# Fitting a nanobody to PQQ synthesis protein D

Our target was coenzyme PQQ synthesis protein D from Gloeothece, or possibly one domain of it. The site lay along its beta strands and reached onto neighboring loops and helical surface.

Target sequence: MLFKFRSDIKLYKFEDLGIVLDETKETCYILNQTATWLLSMMSEFVTLEDLSTLAKQKYQTETKDNIFFEIQEIMRYLSERNIIEVKFCGD

Starting nanobody: QVQLVESGGGSVQAGGSLRLSCAASGQSFSQNAFGWFRQAPGKEREGVAALDYHDMEQYYADSVKGRFTVSLDNAKNTVYLQMNSLKPEDTALYYCAALQSIENNPQAQIFLVYWGQGTQVTVSA

Co-folded model of the target and the binder:
């Protein structure tokens, strides 16, 4: 599975806080630090393995034992809200 | 059901200061967040600063951090943006936005966005 931030909605970053706005719906989502960072890493189609590798580098994983689980929960959250595109190419 | 009126824009020389105000009227501020956004000619809109009522956390875009301060006067239902050490790059139309929670579910985090009409800030070299 490949994941990408939708190009037709916008992420506004304030330090580590994110606000995702769909101009057509007059609604927004407020994202925490980890979700905002993950979304900014999805400018191109990426895998969960790519995101996990990047997260290990960013958080120096010895202090973030649950980072992989947190990533999966955030990706579920983002997918359920249609903030990211999901591509099932080859699998 | 929230109406926002920005004021305090104007022209200033580089290094100067301005204070923007965003007066809010309407229902229920207890669950709102607020944001300041800006758009320069020929550029995409960008976030400037954000404030949440509940935890009083302040957030800033990297480009304004240390120079701008967002604050709230609960008695006046007014959000302020104090802008110091202004640069020509800060020239833009500045908007405030109210983000009204439409769910009491912390995991949902869905908000209605109410926009002001904007106030112009021009910083000359």
């Amino acid at each position: 599975m490949l994941f990408k931030f939708r190009s037709d909605i916008k992420l506004y970053k304030f330090e580590d806080l994110g606000i995702v706005l769909d101009e057509t719906k007059e609604t927004c989502y407020i994202l925490n630090q980890t979700a905002t960072w993950l979304l900014s890493m999805m400018s191109e189609f990426v895998t969960l393995e790519d995101l996990s590798t990047l997260a290990k580098q960013k958080y120096q994983t010895e202090t973030k034992d649950n980072i992989f689980f947190e990533i999966q929960e955030i990706m579920r959250y983002l997918s359920e809200r249609n903030i990211i595109e999901v591509k099932f190419c080859g699998d | 059901q929230v109406q926002l009126v920005e004021s305090g824009g104007g022209s200033v020389q580089a290094g100067g200061s301005l204070r923007l105000s965003c007066a809010a009227s309407g229902q229920s501020f207890s669950q709102n967040a607020f944001g300041w956004f800006r758009q320069a000619p020929g550029k995409e809109r960008e976030g400037v600063a954000a404030l949440d009522y509940h935890d009083m956390e302040q957030y800033y875009a990297d480009s304004v951090k240390g120079r701008f301060t967002v604050s709230l006067d609960n008695a006046k239902n007014t959000v302020y943006l104090q802008m110091n050490s202004l640069k020509p790059e800060d020239t833009a139309l500045y908007y405030c936005a109210a983000l009204q929670s439409i769910e009491n579910n912390p995991q949902a985090q869905i908000f209605l966005v109410y926009w002001g009409q904007g106030t112009q800030v021009t910083v000359s070299a």

Numbering runs sequentially along each chain, without an antibody scheme. Every structure and outcome here came from computational prediction, and none was measured in a lab.

At the start, the binder's framework and CDR2 loop covered target Y12 and F14, while its CDR3 loop followed target residues E26 to I30. Each step mutated the best design so far, and only predicted improvements were carried forward.

## 1. L112→Y and V113→L

We began in CDR3. Binder L112 grazed target E26 and T27, while V113 rested against E26, T27 and C28 and shared a backbone hydrogen bond with E26.

This variant was predicted to bind less tightly than the start. Y112 only brushed target E26, and L113 traded valine's contacts for target L21. Binder R45 lost its salt bridge to target E23, and Y60 a hydrogen bond to E15. The longer leucine may have disturbed the backbone pairing.

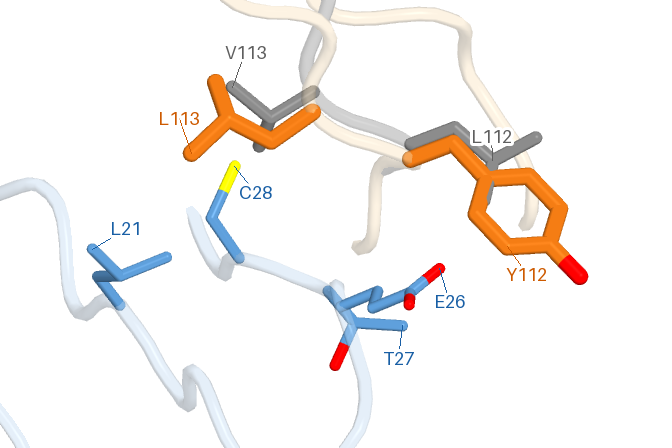
V113→L and L112→Y near target L21, E26, T27 and C28, with old side chains gray, new ones orange and target residues blue. Dashes in these pictures mark polar contacts in a single prediction; the discussion ignores those that don't recur across predictions.

## 2. L99→A and F111→L

Binder L99 and F111, both in CDR3, leaned on target C28 and I30.

In predicted binding, a large advantage went to the starting design. The variant could not be placed reliably on the target. Shrinking both side chains probably left their shared hydrophobic patch poorly covered.

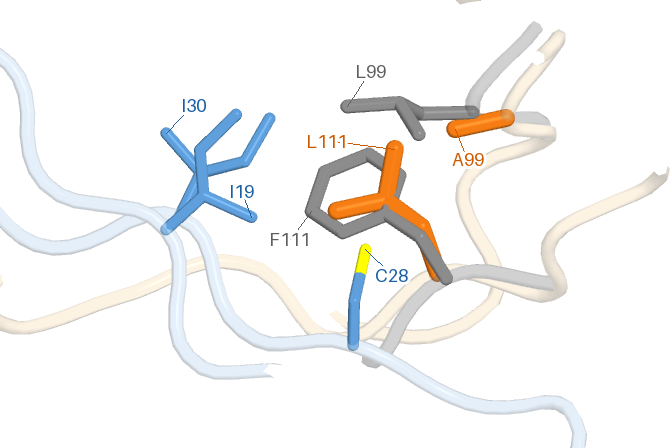
F111→L and L99→A beside target I19, C28 and I30.

## 3. A33→Q and L112→S

Both binder residues made only light contact: A33, in CDR1, with target I30, and L112 with E26 and T27.

The prediction flagged a large possible loss of affinity, and no dependable complex emerged. Such faint contacts did not explain it, though glutamine may have crowded a spot that suited alanine.

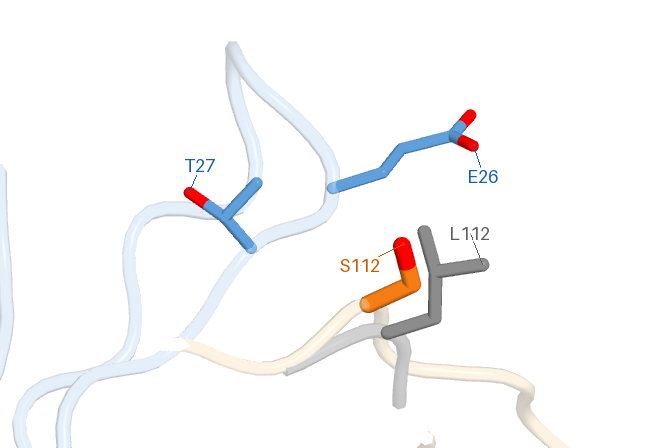
L112→S beside target E26 and T27.

## 4. A50→V and L112→K

Binder A50, in CDR2, sat against target F14, while L112 skimmed E26 and T27.

The model suggested that affinity stayed about where it was, so neither mutation was kept. V50 added target L17, and the positive K112 formed a salt bridge with E26. Binder N105 also reached target Y77, and P106 and Q107 hydrogen-bonded to N32. Notice that extra contacts did not guarantee a predicted gain.

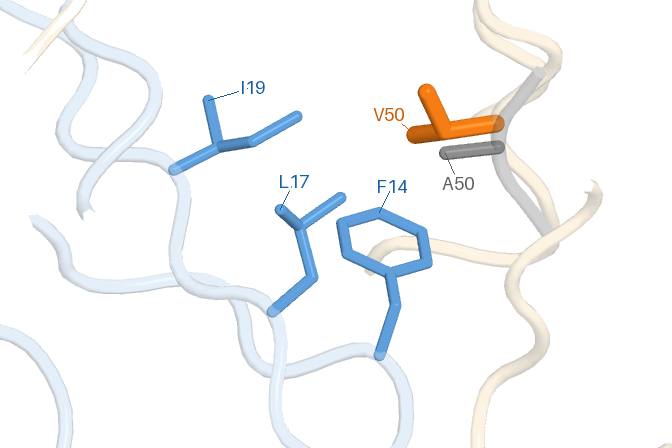
A50→V beside target F14, L17 and I19.

## 5. Y59→Q and L99→R

The binder's CDR2 residue Y59 lay across target F14 and L17, and L99 covered C28 and I30.

Given these mutations, the model expected greatly diminished binding and found no convincing arrangement. Both patches were nonpolar, so burying an amide at one and a charge at the other was probably costly.

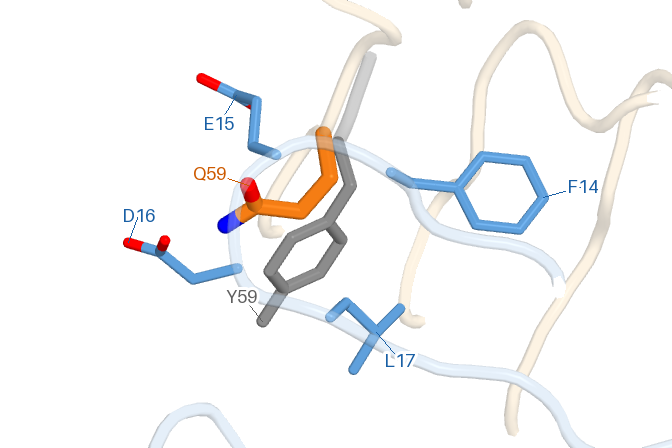
Y59→Q laid onto the earlier design's pose, near target F14, E15, D16 and L17.

## 6. F111→M and L112→V

Binder F111 paired its backbone with target C28 and pressed against C28 and I30. Next door, L112 lightly met target E26 and T27.

These mutations made for a worse predicted binder. M111 kept the same partners and V112 grazed target E26, but binder Y59 slipped off target F14. Flexible methionine may have filled the space less well than a rigid ring.

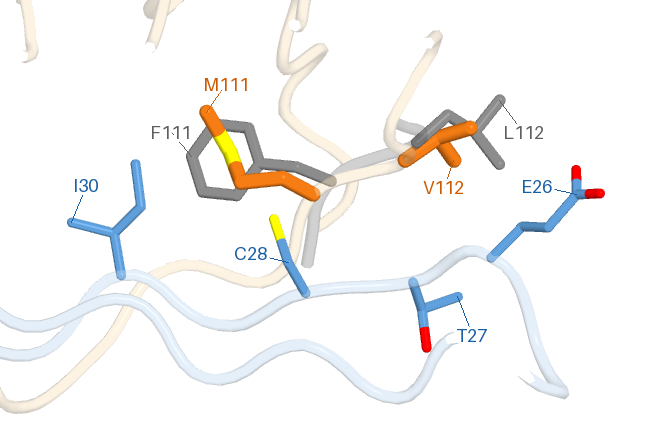
F111→M and L112→V beside target E26, T27, C28 and I30.

## 7. I110→L and L112→Y

In CDR3, binder I110 rested on target Y29, while L112 only just reached E26 and T27.

This variant was predicted to bind more tightly and became the best design so far. L110 kept target Y29, and Y112 settled against T27. Earlier in the loop, binder E103 gained a salt bridge to target R81, N105 met Y77, and P106 formed a backbone hydrogen bond to N32. The whole loop may have seated better, although neither mutation was tested alone.

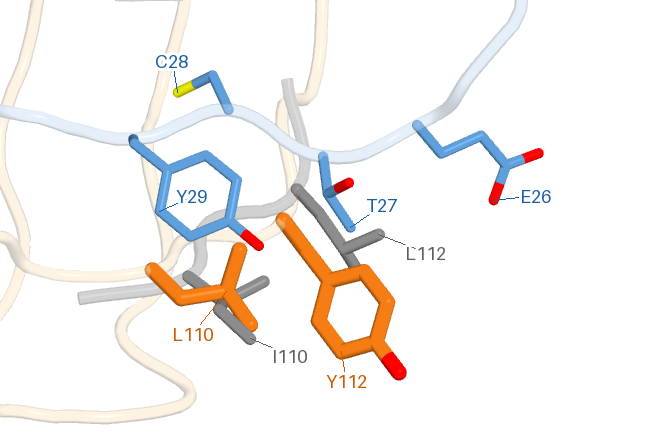
I110→L and L112→Y along target E26, T27, C28 and Y29.

## 8. A108→N and V113→R

With L110 and Y112 carried forward, binder A108 in CDR3 nestled among target Y29, L31 and Y77. V113 still lay along E26 to C28.

The predicted advantage went overwhelmingly to the best design so far, and the variant's placement was uncertain. Asparagine was plausibly too large and polar for alanine's niche, and arginine too long for valine's.

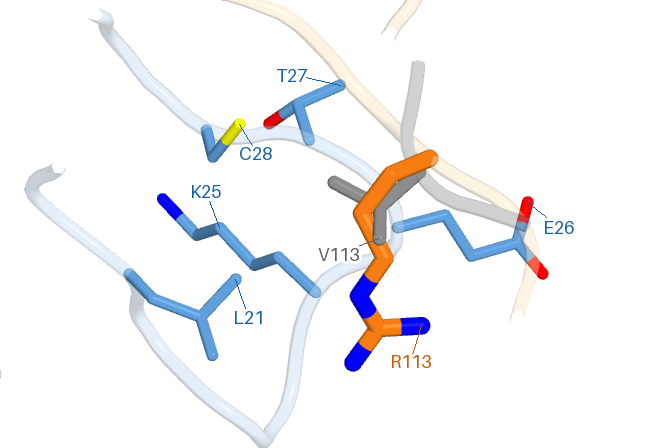
V113→R laid onto the earlier design's pose, near target L21, E26, T27 and C28.

## 9. L110→F and F111→H

Binder L110 touched target Y29, while F111 covered I30 and held its backbone bond to C28.

The prediction pointed to a possible loss of affinity. Yet the old contacts survived, with F110 adding target T27 and H111 leaning on C28. The contacts offered no explanation, though histidine's more polar ring may have suited this patch less well.

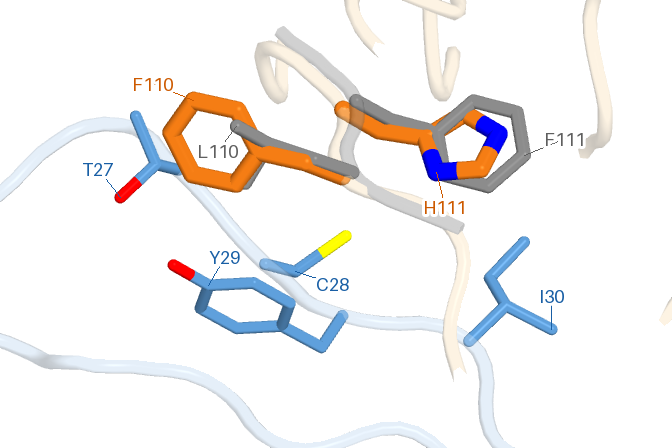
F111→H and L110→F beside target T27, C28, Y29 and I30.

## 10. N105→W and V113→N

In CDR3, binder N105 lay against target Y77, and V113 against E26, T27 and C28.

The model suggested that affinity fell far below its previous level. With no trustworthy structure, we could only infer why: tryptophan may have been too bulky, or asparagine a poor substitute for valine's compact, strand-favoring shape.

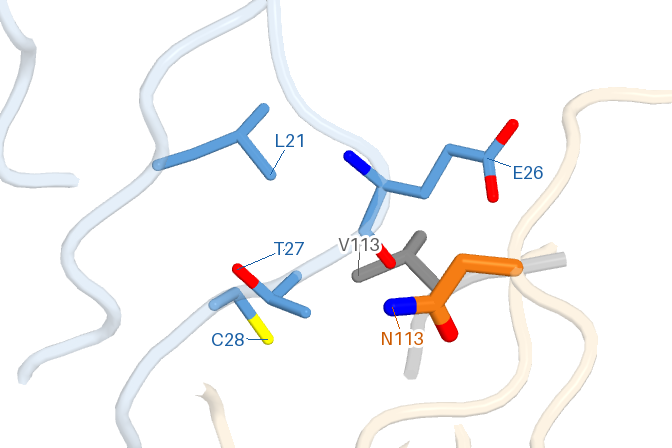
V113→N laid onto the earlier design's pose, near target L21, E26, T27 and C28.

## 11. P106→D and L110→N

The backbone of binder P106, in CDR3, hydrogen-bonded to target N32, and L110 sat on Y29.

The model expected sharply diminished binding. N110 still met target Y29, but D106 had no lasting partner. Binder E103, N105 and Q107 lost their links to target R81, Y77 and N32, respectively, while Y59 gained D16 and F111 gained packing against C28. Losing proline's rigidity, leucine's hydrophobic surface, or both may have loosened the loop.

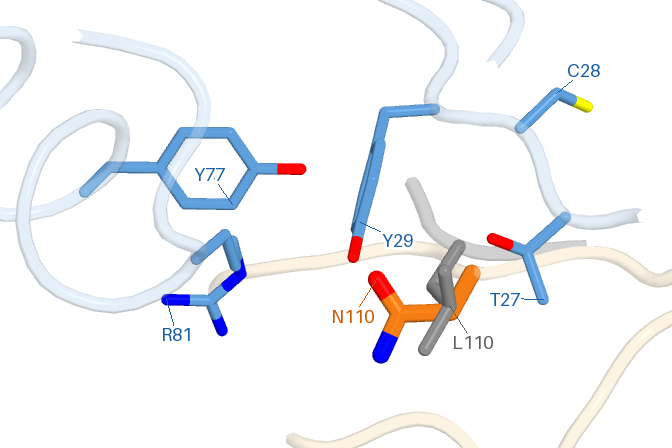
L110→N with target T27, Y29, Y77 and R81.

## 12. L110→W and F111→W

Binder L110 and F111 rested on the neighboring target residues Y29 and I30.

Two tryptophans made for a far worse predicted binder, with no well-defined position on the target. Their broad rings may have held CDR3 too far from the target strand for the backbones to pair.

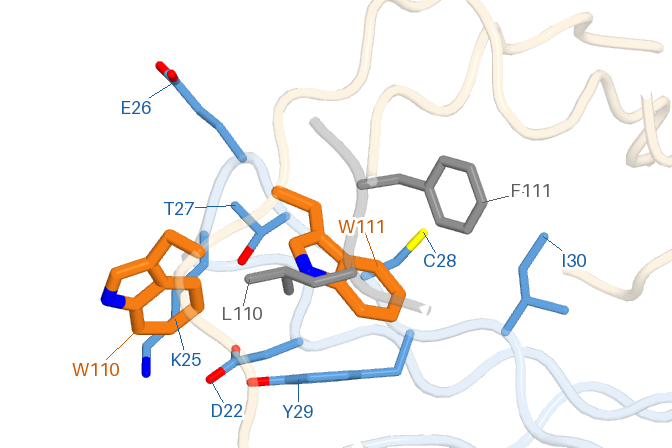
F111→W and L110→W laid onto the earlier design's pose, near target T27, C28, Y29 and I30.

## 13. L99→F and V113→P

Binder L99 covered target C28 and I30. V113 followed E26 to C28, with its backbone bonded to E26.

This variant was predicted to bind less tightly than the best design so far. F99 exchanged target I30 for I19, while P113 lost C28 and the bond to E26. Proline has no amide hydrogen to donate, which plausibly broke the pairing.

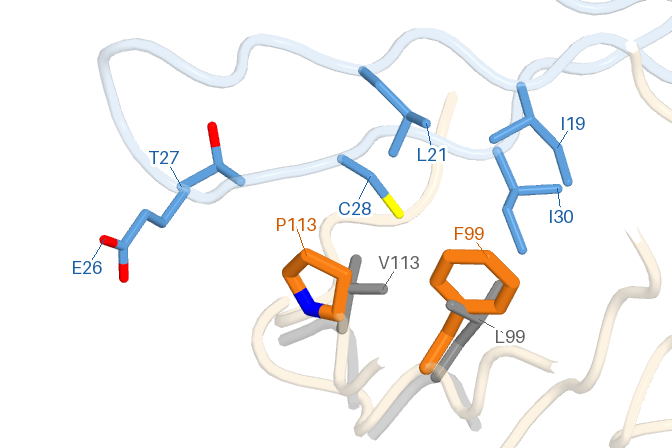
V113→P and L99→F near target I19, E26, T27, C28 and I30.

## 14. Q58→K and F111→I

Binder Q58, in CDR2, brushed target E15, while F111 engaged C28 and I30.

The computed comparison strongly favored the best design so far, and the variant's binding mode remained unresolved. Lysine near a glutamate might sound attractive, but any benefit was perhaps outweighed by exchanging a flat ring for a shorter, branched side chain.

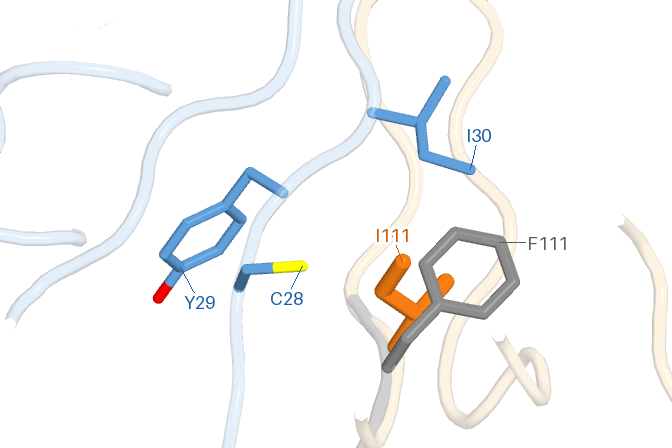
F111→I beside target C28, Y29 and I30.

## 15. E103→D and F111→E

Binder E103, in CDR3, formed the salt bridge with target R81, and F111 lay over I30.

The model flagged a large possible drop in affinity. The shorter D103 had no stable contact, and binder A108 lost target L31. E111 kept its backbone bond and touched target C28 and I30, where burying a charge was probably unfavorable.

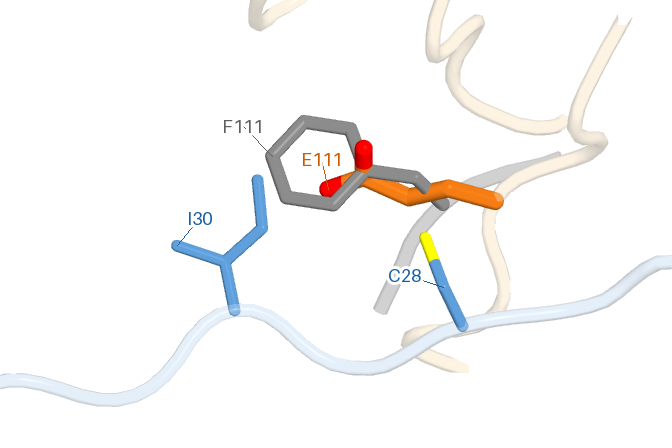
F111→E beside target C28 and I30.

## 16. A50→L and N105→I

Each binder residue faced an aromatic ring: A50 met target F14, and N105 met target Y77.

The model left affinity roughly unchanged, and the mutations were not kept. L50 additionally reached target I19 and I30, while I105 stayed on Y77. Both positions seemed to accept medium-sized hydrophobic side chains without a clear net reward.

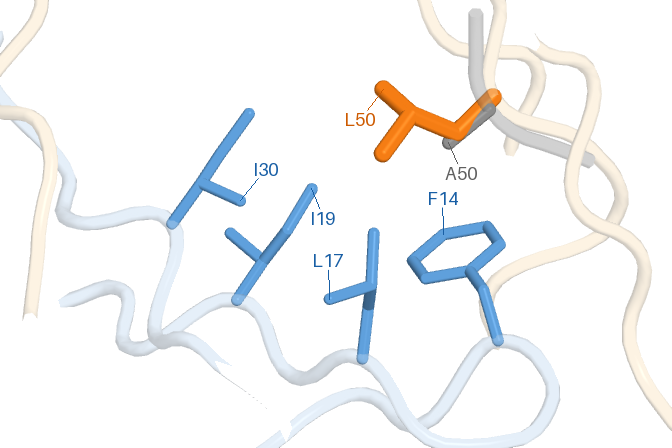
A50→L among target F14, L17, I19 and I30.

## 17. Q58→Y and Q109→L

Binder Q58 made glancing contact with target E15, and Q109, in CDR3, paired its backbone with target I30.

Given this pair, the model expected much weaker binding. Y58 still grazed target E15, and L109 kept the backbone bond, so the contacts left this result unexplained.

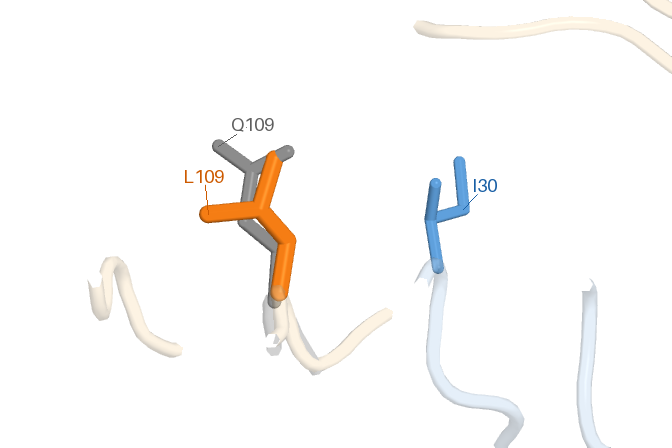
Q109→L beside target I30.

## 18. Q107→I and Y112→K

In CDR3, binder Q107 shared a backbone hydrogen bond with target N32 and lay against I74 and Y77. Y112 rested on target T27.

These mutations made for a better predicted binder, and both were kept. I107 retained glutamine's contacts and added target E73, while K112 traded T27 for a salt bridge with E26. Isoleucine probably suited the hydrophobic helix face, and lysine the acidic loop. The same bridge appeared in the tie at step 4, but neither mutation was isolated.

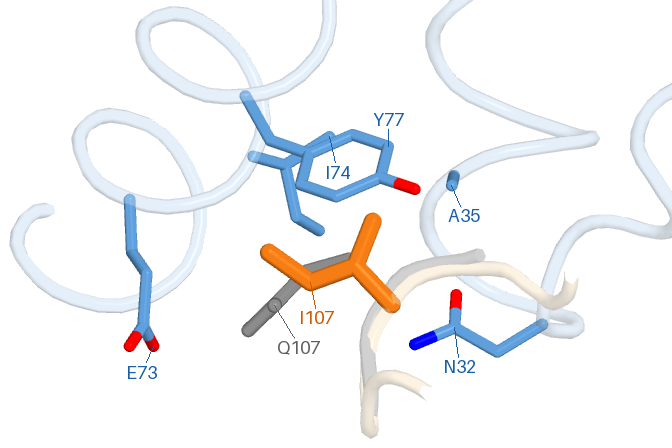
Q107→I among target N32, A35, E73, I74 and Y77.

## What this target wants from a binder

The best design overall came from step 18. It carried Q107→I, I110→L and L112→K, and was predicted to bind far better than the start.

Final sequence: QVQLVESGGGSVQAGGSLRLSCAASGQSFSQNAFGWFRQAPGKEREGVAALDYHDMEQYYADSVKGRFTVSLDNAKNTVYLQMNSLKPEDTALYYCAALQSIENNPIAQLFKVYWGQGTQVTVSA

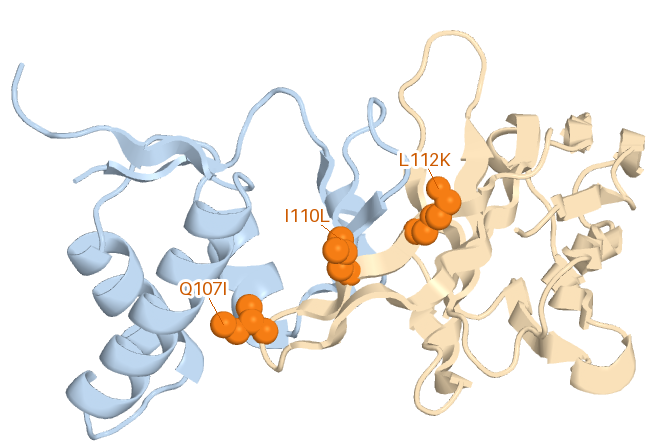
The final complex, with the target pale blue, the binder pale orange and side chains that differ from the start as orange spheres.

The predictions favored a CDR3 whose backbone paired with the target's, joining binder positions 107, 109, 111 and 113 to target N32, I30, C28 and E26. Along it, they favored well-fitted hydrophobic side chains: isoleucine at 107, a small alanine at 108, leucines at 99 and 110, phenylalanine at 111 and valine at 113. Binder P106 hydrogen-bonded to target N32, while E103 and K112 met opposite charges at target R81 and E26.

Outside CDR3, binder F37 and Y59 covered the patch around target F14, and E44, R45 and K65 formed salt bridges with target K10, E23 and E15. Binder positions 50, 105 and 112 tolerated some variety.

The predictions argued against polar or charged groups on the hydrophobic patches, tryptophans within CDR3, and proline at 113. Every variant that altered binder L99, F111 or V113 fared worse, although always alongside a second mutation, so those were the positions the predictions most consistently favored leaving alone.